The starting design was a 115-residue nanobody (VHH) modelled against tetratricopeptide repeat protein 39A from Autobranchia, possibly a single domain of it.

Target sequence: MKKKPPTQEYCRLLTLELIFLWHAFPTCTLEELRPYLDVCDMQTDPKVFHLKCLLEGSIFKELGETQMAIQCLDESIARHHGLKEDYHVPAFAQFELASVYMRDPQME

Starting design: QVQLQESGGGLVQAGGSLRLSCAVSGITVSNAGIYWYRQAPGKQRELVAIILRDGRTLYADSAKGRFTISRDNTKNTVYLQMDNLKPEDTAVYYCNATLNLRQYWGQGTQVTVSS

Co-folded model of the target and the binder:
């Protein structure tokens, strides 16, 4: 894990990643999930966009926003292309995409 | 003090177009994600479109291909261009900003689409 001094915004993103890794988003209320999107939107450093887009996509999935979820998860995968770390990100993004397709009976 | 004011609603025939505006004061509009929601009578409020701080635009399925969200930083305003309107688009449309984990809502503007 490459280190730079963490910003408060980046620390919030890492905290959100921990919540995601514990599979906690499905247990969150809609009111809890909406502020989590702002944590993602705060991130301006492109180096973390693969992670923020994964988390955005998973949150939109739990909000029932299927098309927004797909858009974000696809972008997470695309933004990870060429990176030599965080290989779990595209793997989780693919898993979340599969979950989105299984939830929506009109997605074939 | 953060304030959002929607405008541009009205009555339009099916197939027509409207442009909604969300004038923002108290914050710089490019520093917040701006969300458009709508609420039809007797229904839950639903998300329509988002413009994020990083410039990405996201659309609900019901809006994709017909609605376009945009931002004018010089006027501190976000727009929702709504084309090919349908009676099911009839609702009160709200803009919303989230900044530092706080939500700010406008008062809403009525859009009515006659068949």
């Amino acid at each position: 894990m490459k280190k730079k001094p963490p910003t408060q915004e980046y620390c919030r993103l890492l905290t959100l990643e921990l919540i995601f890794l514990w599979h906690a988003f499905p247990t969150c209320t809609l009111e809890e999930l909406r502020p989590y999107l702002d944590v993602c939107d705060m991130q301006t450093d492109p180096k973390v966009f693969h992670l923020k887009c994964l988390l955005e996509g998973s949150i939109f999935k739990e909000l029932g926003e299927t098309q927004m979820a797909i858009q974000c998860l696809d972008e997470s995968i695309a933004r990870h292309h060429g990176l030599k770390e965080d290989y779990h990100v595209p793997a989780f993004a693919q898993f979340e995409l599969a979950s989105v397709y299984m939830r929506d009976p009109q997605m074939e | 003090q953060v304030q959002l004011q929607e405008s541009g609603g009205g009555l339009v025939q099916a197939g027509g177009s409207l442009r909604l505006s969300c004038a923002v004061s108290g914050i710089t509009v490019s520093n917040a994600g701006i969300y458009w929601y709508r609420q039809a009578p007797g229904k839950q409020r639903e998300l329509v479109a988002i413009i994020l701080r990083d410039g990405r635009t996201l659309y609900a399925d019901s809006a994709k291909g017909r609605f376009t969200i945009s931002r004018d930083n010089t006027k501190n305003t976000v727009y929702l261009q709504m084309d090919n309107l349908k009676p099911e688009d009839t609702a009160v449309y709200y803009c919303n900003a989230t900044l530092n984990l706080r939500q700010y809502w406008g008062q809403g503007t009525q859009v009515t689409v006659s068949s």

Nothing here was made or assayed; structures and binding effects alike were computed. Numbering runs sequentially along each chain and follows no antibody scheme.

The binder lay across a mostly helical surface. Its CDR2 residues I50 and L58 covered a hydrophobic patch around target F60 and M68, with framework L47 alongside. Binder D54 formed a salt bridge with target K52, and binder R56 with target E56 and E75. The backbones of CDR1 and CDR2 hydrogen-bonded to target D41, while CDR3 met target R34, P35 and D38.

## Design 1: Y59I

Binder Y59, in CDR2, only grazed target Q67, M68 and Q71. Put simply, Y59I was predicted to make the binder stick less tightly, and the starting design remained the running best. I59 found no lasting contact, and neighbouring L58 lost target C72, so the tyrosine may have helped position that stretch.

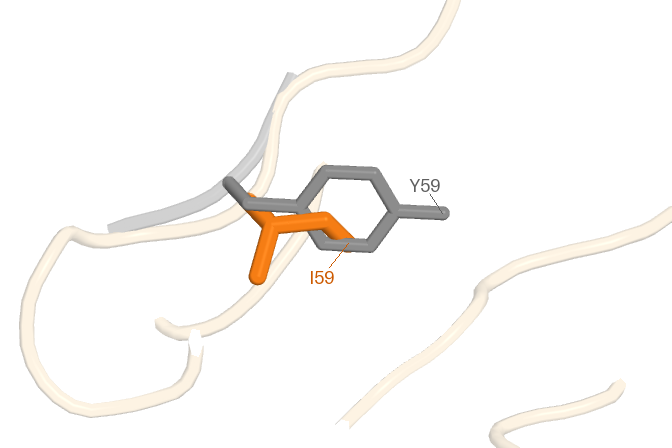
Y59I, with the old binder overlaid on the new pose, the old side chain gray and the new orange; target residues, blue elsewhere, are too distant to draw. These views use one predicted model apiece and draw its polar contacts as dashes; a bond that most other predictions lack is treated as absent in the text.

## Design 2: L52Y

Binder L52, in CDR2, rested against target D41. In simulations of the complex, the L52Y variant was predicted to bind more favorably than the running best and took its place. Y52 kept D41 and also reached target E56, a plausible benefit of the longer side chain in this background.

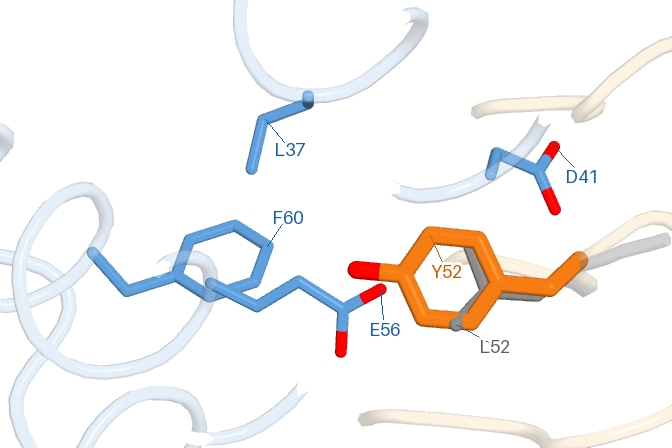
L52Y with target L37, D41, E56 and F60.

## Design 3: G33A

Binder G33, in CDR1, made a backbone hydrogen bond to target D41. With G33A, predicted affinity fell sharply, and the replacement was dropped. A33 kept the bond and pressed against D41, but binder D54 lost its salt bridge to target K52. Even a methyl group may have crowded this close approach.

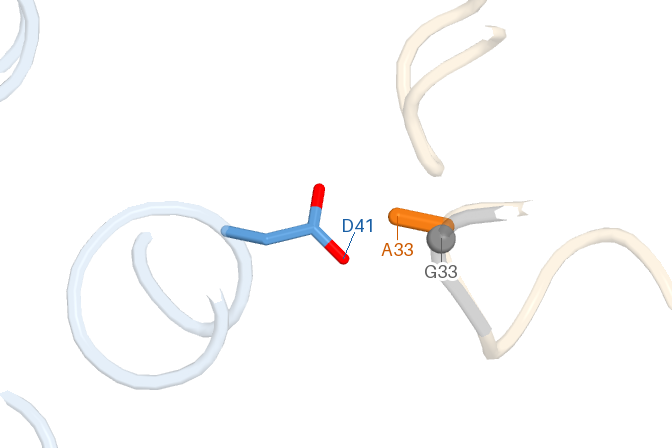
G33A with target D41.

## Design 4: R53N

In the running best, CDR2 residue R53 formed salt bridges with target D38 and D41, bonded to D41 through its backbone and lay against D41 and M42. Under R53N, the modelled interaction was strongly disfavored, and arginine stayed. The variant could not be placed reliably; asparagine probably lacked the reach and charge suited to this acidic patch.

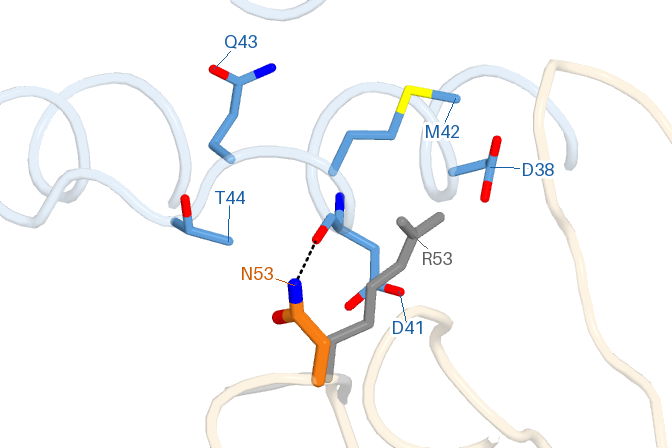
R53N with target D38, D41, M42, Q43 and T44.

## Design 5: G33Y+R56Y

Binder G33 bonded to target D41, while R56 in CDR2 paired with target E56 and E75 near the like-charged K52. G33Y+R56Y was predicted to make the binder stick far less tightly and was discarded. No trustworthy binding arrangement emerged. Crowding at 33 or lost charge pairing at 56 could have been responsible, but the two were not separated.

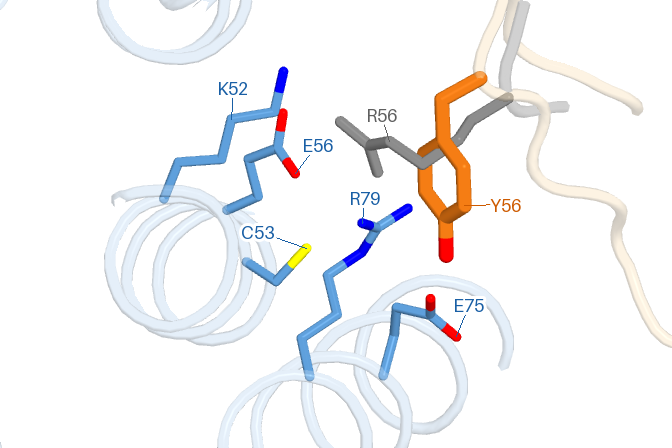
R56Y with target K52, C53, E56, E75 and R79.

## Design 6: Y35L

Binder Y35, in CDR1, leaned on target R34 and L37. In simulations, the Y35L variant was predicted to bind about as favorably as the running best, which was retained. L35 had no persistent contact and the binder sat differently, so the contacts did not explain the even result.

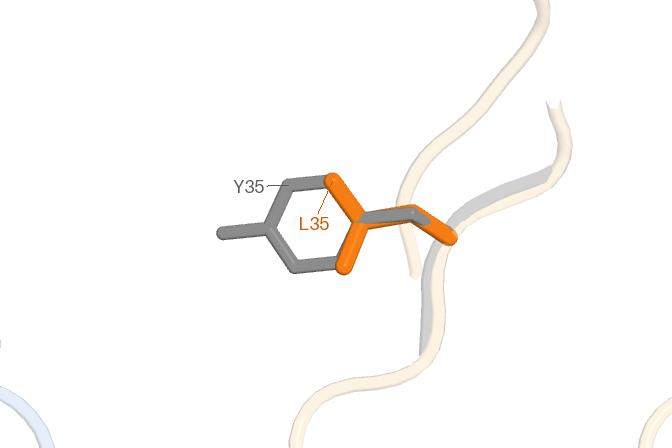
Y35L, with the old binder overlaid on the new pose and no target residue near enough to draw.

## Design 7: Y59M+N96D

Binder Y59 now made a backbone hydrogen bond to target Q71, and N96 in CDR3 hydrogen-bonded to target R34. With Y59M+N96D, expected affinity fell, and neither replacement was kept.

D96 formed a salt bridge with R34, but M59 only brushed target M68. Binder Y37 gained target L30, and binder D61 gained a backbone bond to target E65, bringing like charges close. Binder L47, D54 and L58 lost their links to target E65, K52 and C72, respectively. These scattered losses seemed to outweigh the gains.

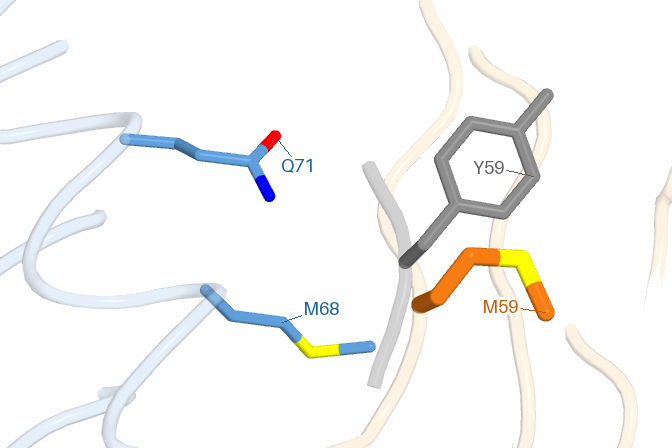
Y59M with target M68 and Q71.

## Design 8: T98S+L101Y

In CDR3, T98 hydrogen-bonded to target R34 and touched D38, while L101 contacted target P35, D38 and M42, with a backbone bond to D38. Under T98S+L101Y, the modelled interaction was favored, giving a new running best.

S98 hydrogen-bonded to both R34 and D38. Y101 lay against target R12, D38 and V39 and hydrogen-bonded to R12. A compact hydroxyl and a polar aromatic ring plausibly suited this charged surface, though neither could be credited alone.

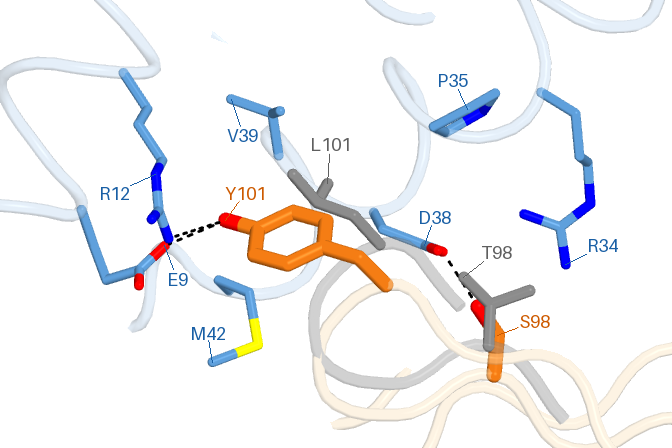
T98S+L101Y with target E9, R12, R34, P35, D38, V39 and M42.

## Design 9: D54G

Binder D54, in CDR2, touched target F49 and paired with K52. Put simply, D54G was predicted to loosen binding, so aspartate stayed. G54 held no consistent contact, and binder G33 lost its bond to target D41. Removing the charge pair and adding flexibility may have unsettled the adjacent loop too.

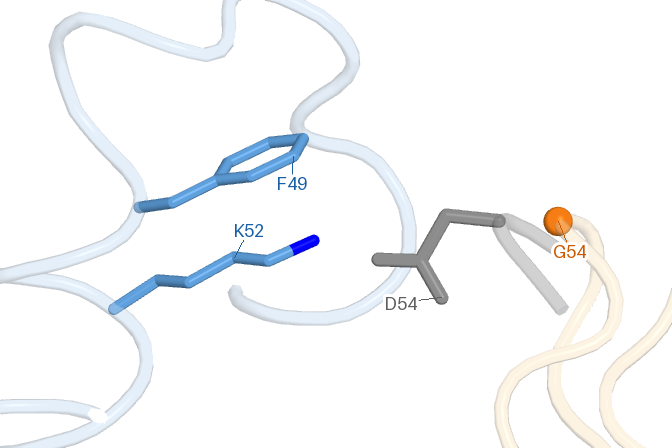
D54G with target F49 and K52.

## Design 10: I50P

Binder I50, in CDR2, sat against target F60 and M68. In simulations, the I50P variant was predicted to bind less favorably than the running best and was set aside. P50 reached only M68, and binder Y52 lost target E56. Proline likely covered less of the hydrophobic patch and may have distorted the strand.

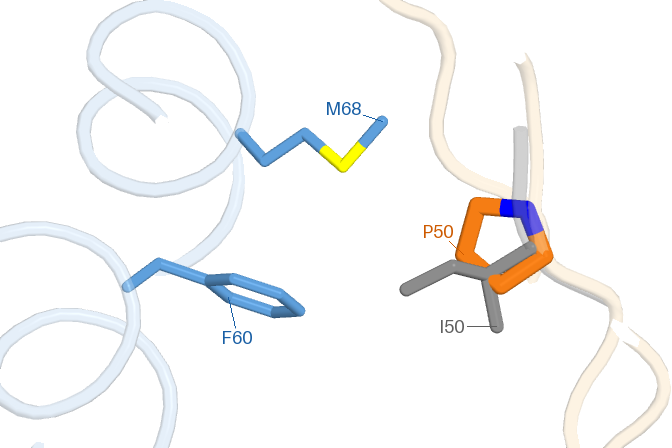
I50P with target F60 and M68.

## Design 11: R53I

Binder R53 now lay along target D41 and M42, with its backbone bonded to D41. With R53I, computed affinity dropped steeply, and the running best stood. The binder adopted another pose, placing I53 against target Q67, M68 and Q71. A branched hydrocarbon apparently could not replace the long, positive side chain beside D41.

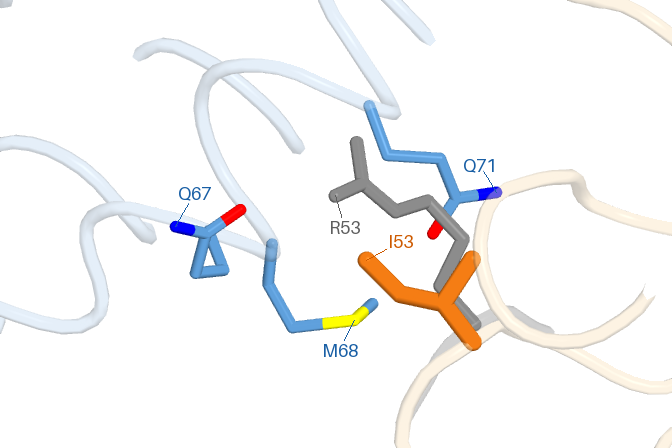
R53I with target Q67, M68 and Q71, the old binder overlaid on the new pose.

## Design 12: Y35M+L58G

Binder Y35 touched target R34, and L58 in CDR2 nestled among target F60, M68, Q71 and C72. Under Y35M+L58G, the predicted interaction was heavily disfavored, and the pair was dropped. The binder's placement was uncertain. Lost hydrophobic packing at 58 was a likely contributor, although this design did not isolate it.

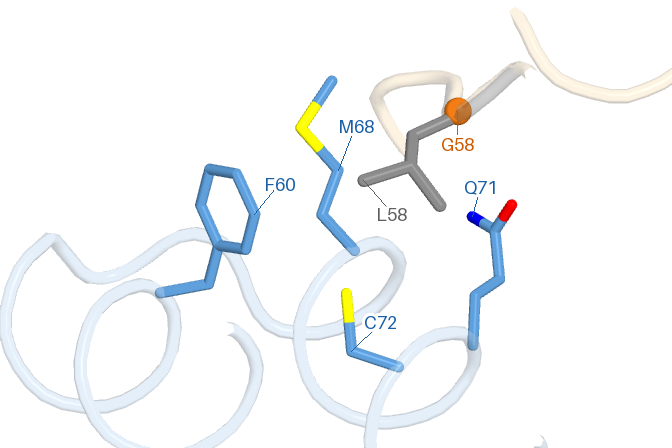
L58G with target F60, M68, Q71 and C72, the variant overlaid on the earlier pose.

## Design 13: Y52L

Binder Y52 contacted target D41 and E56, and this replacement restored the original leucine. Y52L was predicted to make the binder stick more tightly, and the variant became the running best. L52 touched only D41, so the contacts did not explain the gain. CDR3 had changed since design 2, suggesting that the preference at 52 depended on the rest of the binder.

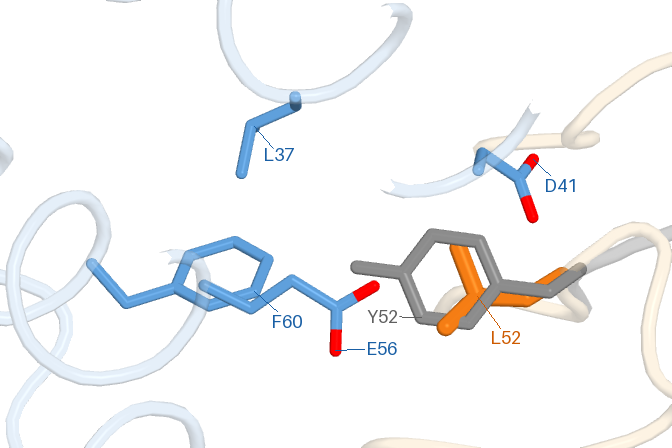
Y52L with target L37, D41, E56 and F60.

## Design 14: L52I+S98I

Binder L52 rested on target D41, and S98 hydrogen-bonded to target R34 and D38. In simulations, the L52I+S98I variant was predicted to bind far less favorably than the running best and was not kept. It yielded no dependable pose. I98 lacked a hydroxyl for those charged partners, though altered branching at 52 could also have mattered.

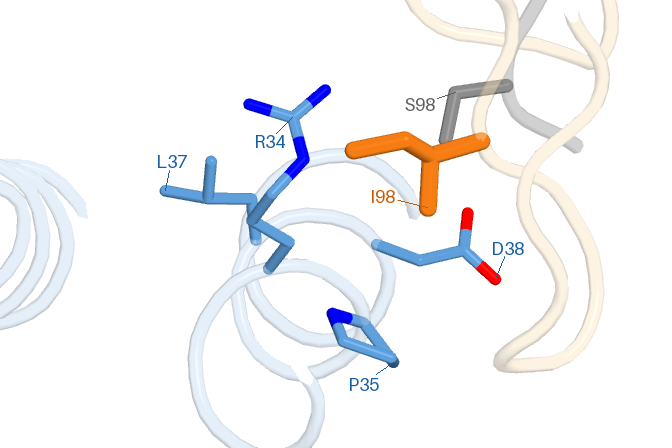
S98I with target R34, P35, L37 and D38.

## Design 15: L58S

Binder L58 still contacted target F60, M68, Q71 and C72. With L58S alone, predicted affinity fell a long way, and leucine stayed. The complex could not be modelled with confidence. A small polar residue probably left the hydrophobic patch uncovered, consistent with design 12.

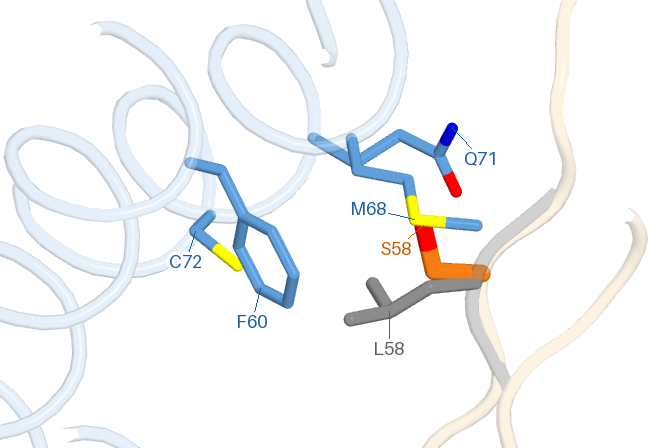
L58S with target F60, M68, Q71 and C72, the variant overlaid on the earlier pose.

## Design 16: S98E+Y101W

Binder S98 bridged target R34 and D38, while Y101 hydrogen-bonded to target R12 and lay against R12, D38 and V39. Under S98E+Y101W, the modelled interaction was strongly disfavored, and neither replacement was retained.

E98 formed a salt bridge with R34 but sat near the negative D38. W101 still touched R12 and V39, without the hydrogen bond or the D38 contact. Repulsion and those losses may have outweighed the gains, which included a salt bridge from binder R53 to target D41.

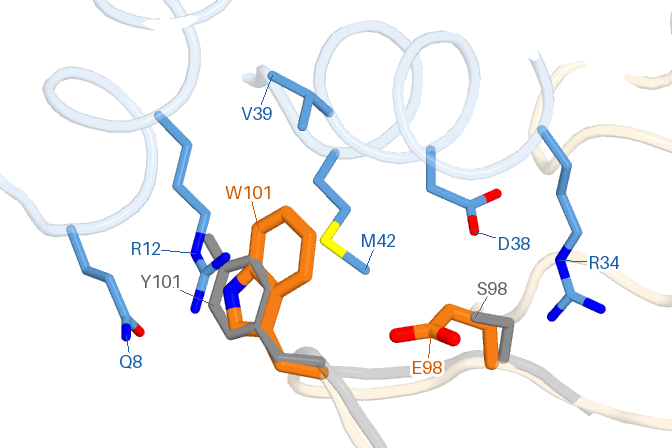
S98E+Y101W with target Q8, R12, R34, D38, V39 and M42, the old binder overlaid on the new pose.

## Final design and target preferences

The overall best was design 13, which differed from the start only by T98S+L101Y. It was predicted to bind far better than the start, with a confidently modelled interface.

Final sequence: QVQLQESGGGLVQAGGSLRLSCAVSGITVSNAGIYWYRQAPGKQRELVAIILRDGRTLYADSAKGRFTISRDNTKNTVYLQMDNLKPEDTAVYYCNASLNYRQYWGQGTQVTVSS

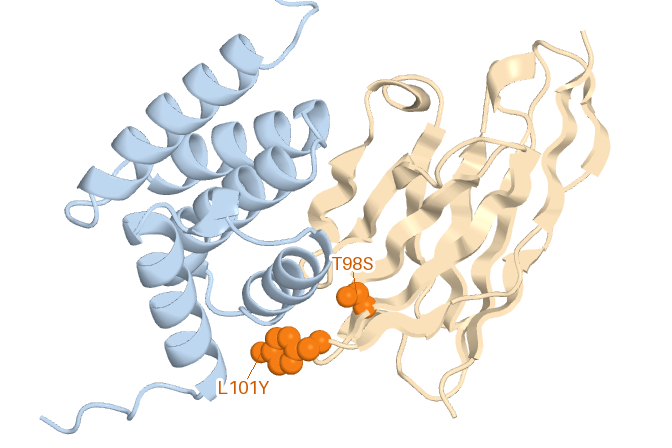
The final complex, with the target pale blue, the binder pale orange and side chains that differ from the start as orange spheres.

The predictions favored hydrophobic binder residues I50 and L58 covering target F60 and M68, a long, positive R53 beside target D41, and an acidic D54 opposite target K52. In CDR3, they favored the combination of a small hydroxyl at 98, between target R34 and D38, and tyrosine at 101, reaching target R12. They also favored keeping binder G33 and Y59. Position 35 tolerated leucine in a changed pose, and the choice between leucine and tyrosine at 52 depended on context.

The models argued against added bulk at binder position 33, proline at 50, loss of charge at 53 or 54, and small residues at 58. Isoleucine or glutamate at 98 also looked unfavorable, though each was tried only alongside another replacement. A new contact, even a salt bridge, did not ensure better predicted binding when existing ones were lost.